# A minibinder against holo-[acyl-carrier-protein] synthase

The target was holo-[acyl-carrier-protein] synthase from Mycobacteriales, and the binder was a miniprotein of 91 residues. Every structure and binding outcome described here was computed rather than measured.

Target sequence: MNRVGIDIAEVARVEESLALFGPRFTTRVFTSREIDDCAGDARRLTARWAAKEAAVKALRLGPDVPTPPREAEVVGTPHGPELRLHGGLAAHARRQGWIRAELSLTHTDASAAAVVLAELAEPDPGR

Starting binder sequence: GVDFEGEIKLKNNGYYEIKIKGASPKLAKFLIKLILEVDPNAKIEVKPGKKGEVDLKISVDAALEIKLKKIFAFLAMFVKPELKFSKEKKN

Folding the sequences together gives this model.
């Protein structure tokens, strides 16, 4: 079984948040690794934000379930960006039977998009 | 500043009433922009507050609750105190 989440985010919203909240915004939303990987580029940060939202959508959690953005971390690798879940989001994914998740990112000057595709363990065939 | 006082209350008339006291002009402008993106028909009242701050009274269609809650969940990560959603008392 597969789950998918997609999100589109506005670069201007991230730029406004950076200008208004400064370190409060960056440290509360992003991990230190994500901040370093993006080197202050608002477009790259917006892609990470979109990835966090896409991951949460793929988890299909109820509207009152906490979804701390730092728990859906995007890590740069030689093969491209990868999604890493931590804490409560990781626990939700494990309970749902997530065996892997794939991430793809893109952006323009104005917007960024992310897609998360999760593969879930098949239920027992006798059901 | 980025800190303020306020409340969010579901009124018996089918609208959320959002009262904010002591917002900086920048924070108020940002919040108003977010609200109008969700509810272009939102009623917004801006009054002068203390020391160059502003006070806001905003009415948003309660049908937009989920989107409204997302705005304030986002703000709660950076702005203290976190505003709570409550309901006006019924008979």
């Amino acid at each position: 079984m597969n789950r998918v989440g997609i999100d589109i985010a506005e670069v201007a919203r991230v730029e406004e948040s950076l200008a208004l909240f400064g370190p409060r915004f960056t440290t509360r939303v992003f991990t230190s690794r994500e901040i370093d990987d993006c080197a202050g580029d608002a477009r790259r940060l917006t892609a990470r934000w979109a990835a966090k939202e896409a991951a949460v959508k793929a988890l299909r959690l109820g509207p009152d379930v906490p979804t701390p953005p730092r728990e859906a971390e995007v890590v740069g690798t030689p093969h491209g960006p990868e999604l890493r879940l931590h804490g409560g989001l990781a626990a939700h994914a494990r309970r749902q039977g997530w065996i892997r998740a794939e991430l793809s990112l893109t952006h323009t000057d104005a917007s960024a998009a992310a897609v998360v595709l999760a593969e879930l363990a098949e239920p027992d065939p006798g059901r | 500043g980025v800190d303020f006082e306020g409340e969010i209350k579901l009124k018996n008339n089918g609208y959320y009433e959002i009262k904010i006291k002591g917002a900086s002009p920048k924070l108020a402008k940002f919040l108003i922009k977010l609200i109008l993106e969700v509810d272009p028909n939102a009623k917004i009242e801006v009054k002068p507050g203390k020391k160059g701050e502003v006070d806001l009274k905003i009415s948003v269609d309660a049908a937009l609750e989920i989107k409204l809650k997302k705005i304030f969940a986002f703000l709660a990560m950076f702005v203290k105190p976190e505003l709570k959603f409550s309901k006006e008392k019924k008979n």

The starting design met the target mainly through two helices. On the first, binder F30 lay against target R13, E16, L20 and F21, flanked by L27 on target F21 and L34 on target R13. Binder K33 and E37 formed salt bridges with target E16 and R13, respectively.

On the second helix, binder F74 rested on target F25 and W49, M77 on target P69, and F78 among target F21, R24, F25, R28 and V29. Outside the helices, binder V2 and V79 touched target F21, binder D3 paired with target R24, and binder K80 sat near the like charge of target R28.

Each design was compared with the template, meaning the best design up to that point. All substitutions were in the binder.

## The first helix and its surroundings

D3→Q + F30→L + K69→L + L75→M came out far behind in the prediction, with no reliable placement on the target. Glutamine removed the charge that paired with target R24, and leucine replaced the broad ring at position 30 with a smaller side chain. Either could have mattered, whereas binder K69 and L75 had only grazed the target.

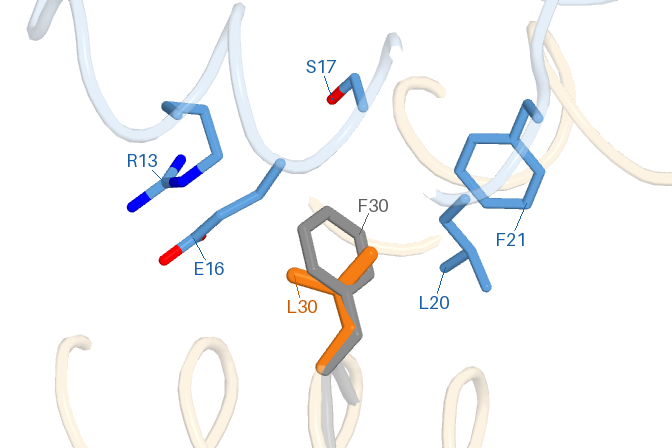
F30→L laid onto the template's pose near target R13, E16, L20 and F21, with the old side chain gray, the new one orange and target residues blue. In every panel, a dashed line is a polar contact in that particular model; some don't hold up in repeat predictions, and the text doesn't count them.

K26→W + F30→Y + K69→D + M77→V was expected to be a much weaker binder and had no dependable pose. Tyrosine kept the ring but added a hydroxyl that may have been hard to accommodate. Tryptophan also put bulk near target L20, and valine shortened the side chain facing target P69, so the cause remained open.

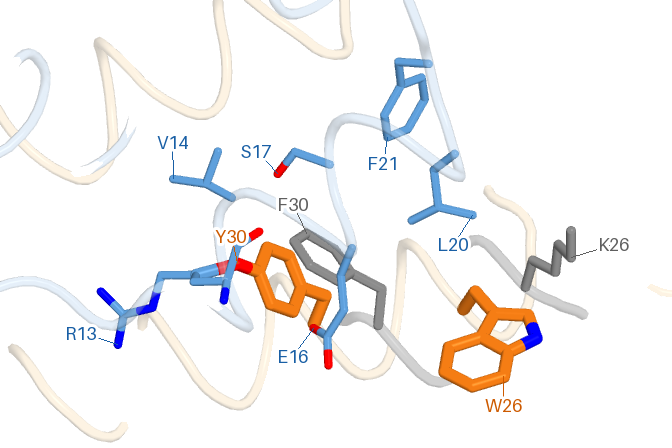
F30→Y and K26→W beside target R13, E16, L20 and F21.

With K26→R + F30→V + K33→S, predicted affinity decreased sharply, and the binder's position became uncertain. Arginine preserved the charge at position 26. Valine, however, could hardly span the surface that binder F30 had covered, and serine gave up the salt bridge to target E16.

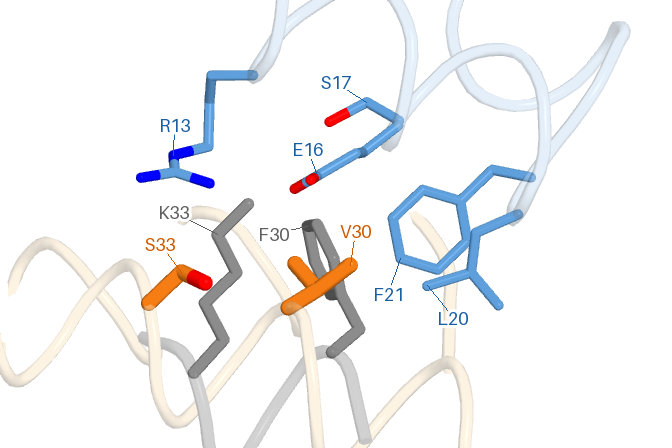
F30→V and K33→S with target R13, E16, L20 and F21.

K33→I + L34→N + L75→F was predicted to bind far more weakly, without a clear binding mode. Isoleucine could not pair with target E16, and asparagine offered less nonpolar surface to target R13. The larger ring at binder position 75 may also have crowded its neighbours.

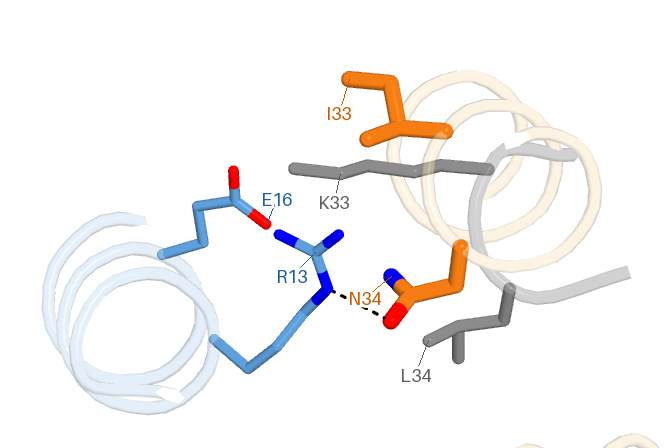
L34→N and K33→I facing target R13 and E16.

## The aromatic patch around target F21, F25 and W49

L34→F + F74→L + L75→Y fell far behind the template in the prediction and could not be placed reliably. Binder F74 had met the rings of target F25 and W49. Leucine was still hydrophobic but lacked a flat face, which plausibly loosened that fit, although the two new rings could also have interfered.

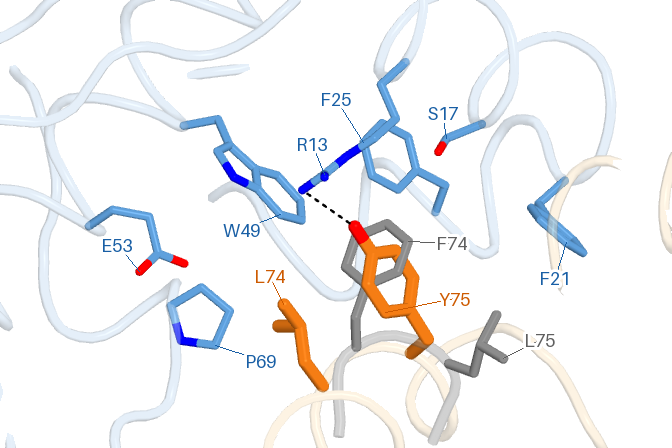
F74→L and L75→Y near target F21, F25 and W49.

Predicted affinity decreased steeply for L27→E + F74→N + F78→L, which had no convincing pose. This design put a charge beside target F21, a polar amide beside target F25 and W49, and a smaller side chain in place of binder F78. It probably gave up too much hydrophobic contact at once.

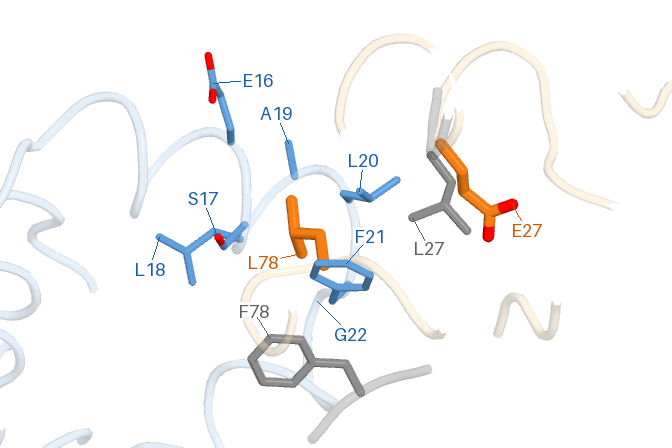
F78→L and L27→E laid onto the template's pose near target L20 and F21.

D3→E + L27→A + L75→H + F78→L was also expected to be a far weaker binder, again with an unresolved orientation. Binder F74 was intact and position 3 stayed acidic, but alanine and leucine both trimmed side chains that had rested on target F21. Poorer coverage of that ring was one possible explanation.

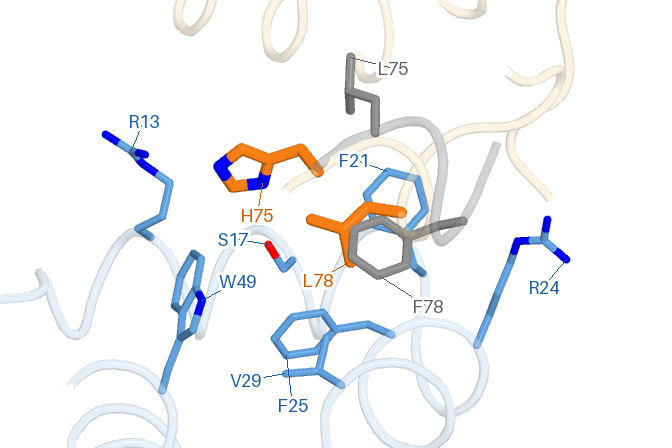
F78→L and L75→H with target F21, R24, F25 and V29.

The prediction put F30→H + K33→R + M77→G + F78→R far behind and gave no trustworthy complex. Arginine at position 78 brought a positive charge toward target R24 and R28. Histidine made position 30 more polar, while glycine removed the side chain on target P69 and may have destabilized the binder's helix.

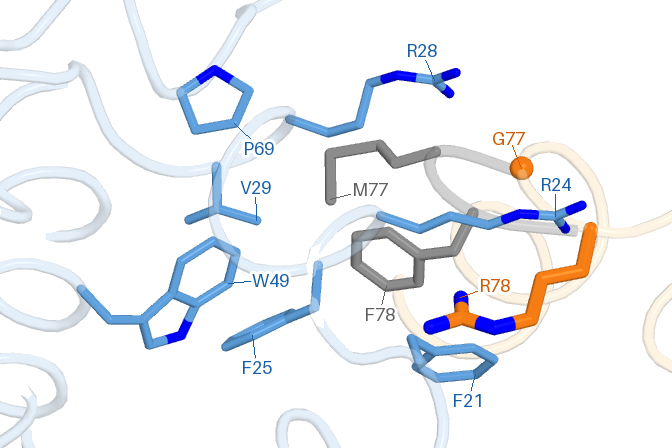
F78→R and M77→G laid onto the template's pose near target R24, R28 and P69.

## The flanks of the patch, from target R13 to E53

L27→M + L34→E + M77→L was predicted to bind much more weakly, and no firm pose emerged. The old contacts did not explain this well. The side chains facing target F21 and P69 stayed hydrophobic, and glutamate was a reasonable partner for target R13.

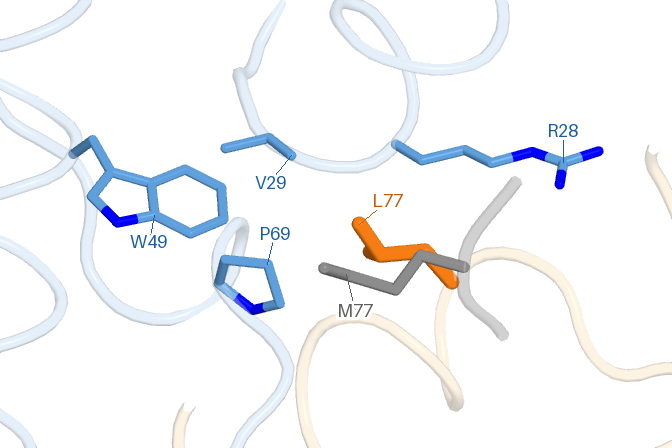
M77→L beside target R28, V29, W49 and P69.

For D3→E + K26→E + L34→I + F78→I, predicted affinity decreased greatly and the placement was unreliable. A branched isoleucine probably could not fill the space that binder F78 had occupied among target F21, F25 and V29. The charge reversal near target L20 and the two milder substitutions could not be assessed separately.

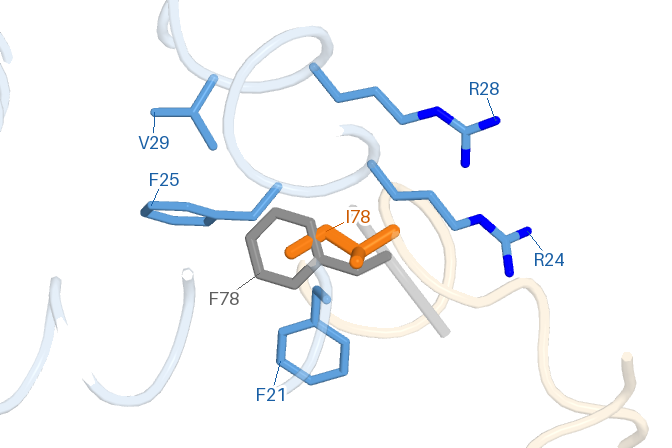
F78→I among target F21, R24, F25, R28 and V29.

L27→T + L34→E + A73→K came out ahead in the prediction and became the template. Binder E34 still lay along target R13, as leucine had, and added a salt bridge to it, despite the nearby negative charge of target E16. Binder A73 had made no steady contact, but the longer lysine reached target E53, resting against it and pairing with its charge. Binder T27 kept only a faint contact with target F21.

Other contacts shifted too. Binder K26 now lay on target F21 and hydrogen-bonded to the backbone of target L20, while binder K70 gained a salt bridge with target D7. Binder V2 left target F21, and the salt bridges from binder K33 and E37 disappeared. The new charge pairs may have outweighed these losses, but no substitution was isolated, and L34→E had already appeared in a design predicted to bind much more weakly.

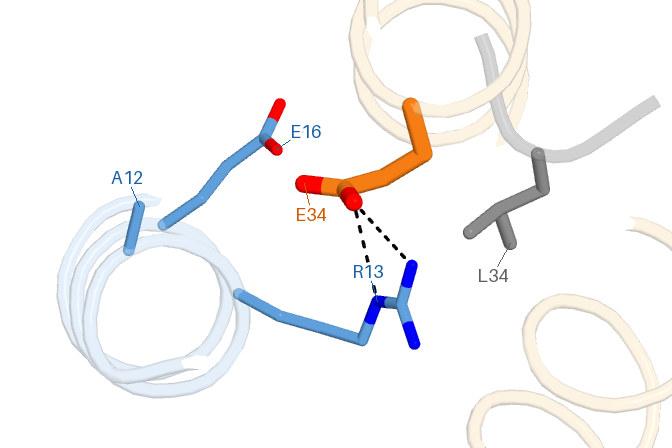
L34→E beside target A12, R13 and E16.

## The polar rim at target R13, D7 and E53

Against this template, G22→R + F30→I + E34→L + K73→R was expected to be a much weaker binder, with no settled pose. Leucine removed the salt bridge to target R13, and isoleucine removed the neighbouring ring. Arginine could in principle still pair with target E53. Binder G22 had no steady target contact, so any effect there may have come through the fold.

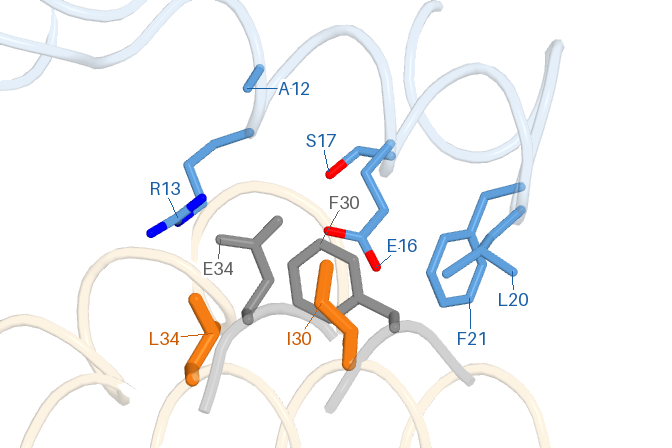
F30→I and E34→L near target R13, E16, L20 and F21.

K70→W + I71→E + K73→R + F74→Q landed far behind in the prediction and lacked a credible pose. In the template, binder K70 paired with target D7 and hydrogen-bonded to the backbone of target I8, and uncharged tryptophan could not form that salt bridge. Binder F74 by then touched target R13, V14, S17, F25 and W49, a site that probably suited glutamine poorly.

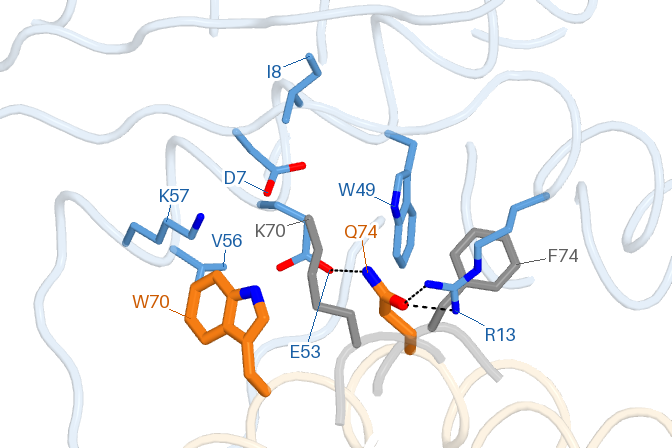
F74→Q and K70→W with target D7, I8, R13 and W49.

D3→W + E34→H + F74→H was predicted to bind far more weakly, leaving its position undetermined. It removed the acidic partners of both target R24 and R13. Histidine kept a ring at position 74, but a smaller, more polar one that may have matched target F25 and W49 less well.

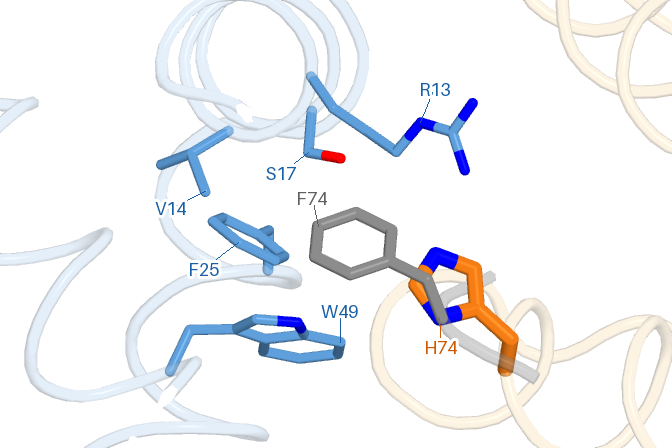
F74→H among target R13, V14, S17, F25 and W49.

A large decrease in predicted affinity followed K29→I + K33→H + K70→Y + L75→I, along with the loss of a defined pose. The lysines had contacted target L20, E16 and D7, respectively. Since the three interface phenylalanines were untouched, the result suggested that the surrounding residues mattered too, perhaps including the salt bridge to target D7.

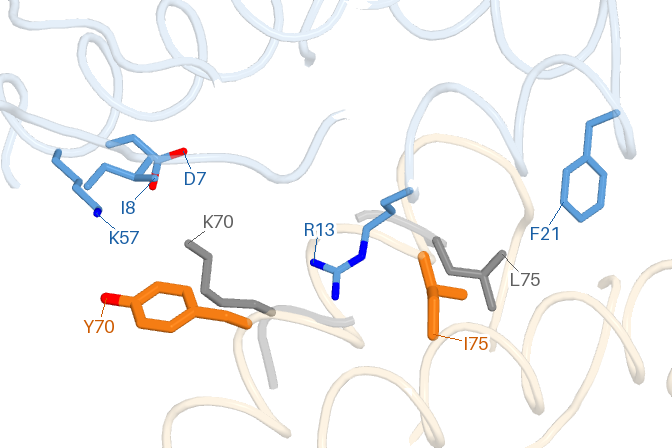
K70→Y and L75→I laid onto the template's pose near target D7, I8 and F21.

G1→M + F30→G + E34→L was expected to be a far weaker binder and was not placed with any certainty. Binder G1 had no steady contact to lose. The other substitutions stripped both a ring and a counter-charge from target R13, and glycine may have loosened the binder's first helix.

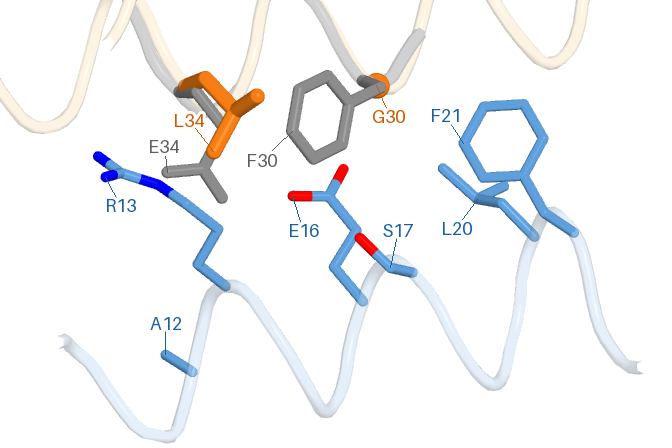
F30→G and E34→L laid onto the template's pose near target R13, E16, L20 and F21.

## The edge at target R28 and P69

D3→T + E34→N + F78→V + V79→R came out far behind in the prediction, with no well-defined complex. The salt bridges to target R24 and R13 both lost their acids. Valine offered much less surface to target F21, F25, R28 and V29, and arginine put a charge where binder V79 had touched target F21.

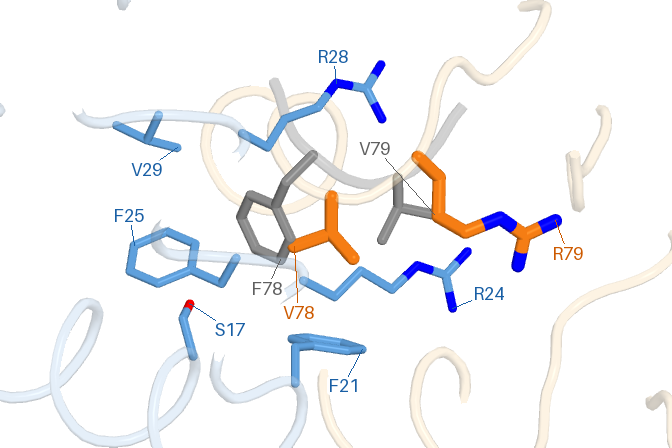
F78→V and V79→R with target F21, R24, F25 and R28.

With E37→D + L75→I + M77→V + E82→K, predicted affinity increased, and the design became the template. Binder M77 had rested on target W49 and P69, and the compact valine kept those contacts while adding target R28 and V29. Binder D37, I75 and K82 made no steady target contact.

There were apparent costs: binder F78 lost its contact with target V29 and its backbone hydrogen bond to target R28, while binder K70 and K80 sat near the like charges of target K57 and R28, respectively. A snugger fit at position 77 was a plausible reason for the gain, but it was not isolated. Both M77→V and L75→I had appeared earlier in combinations that fell far behind in the prediction.

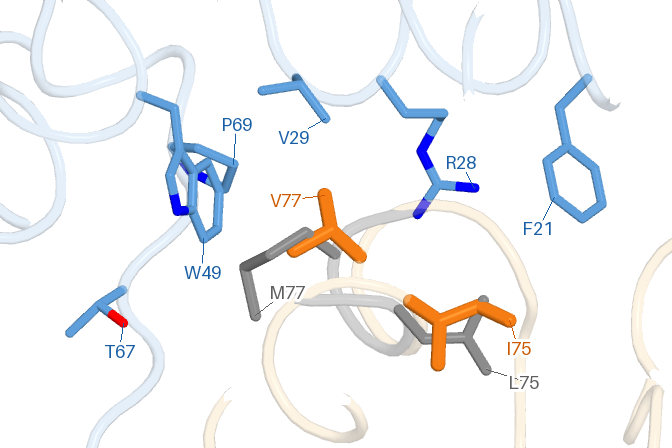
M77→V and L75→I near target R28, V29, W49 and P69.

## The whole interface

That design was the best overall. It carried L27→T + L34→E + E37→D + A73→K + L75→I + M77→V + E82→K, had a confidently modelled interface, and was predicted to bind much more tightly than the starting design.

Final binder sequence: GVDFEGEIKLKNNGYYEIKIKGASPKTAKFLIKEILDVDPNAKIEVKPGKKGEVDLKISVDAALEIKLKKIFKFIAVFVKPKLKFSKEKKN

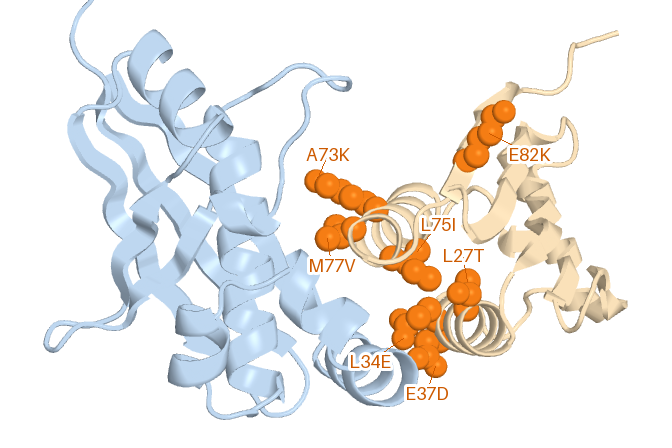
The whole final complex, with the target pale blue, the binder pale orange and side chains that differ from the start as orange spheres.

The predictions favored a hydrophobic centre carried by three binder phenylalanines: F30 on target R13 and F21, F74 on target V14, F25 and W49, and F78 on target F21, F25 and R28. Every design that replaced one fell far behind, though always with other substitutions present. Beside them, the favored design had small hydrophobic side chains, with binder V77 against target V29, W49 and P69 and binder V79 against target F21.

Around that centre, the predictions favored complementary charges: binder D3 for target R24, E34 for target R13, K70 for target D7 and K73 for target E53. Binder K26 added a hydrogen bond to the backbone of target L20. The changes to avoid, on this computed evidence, were shrinking the three rings or making them polar, putting aromatic residues in place of binder K70, and removing the acids that faced the target's arginines.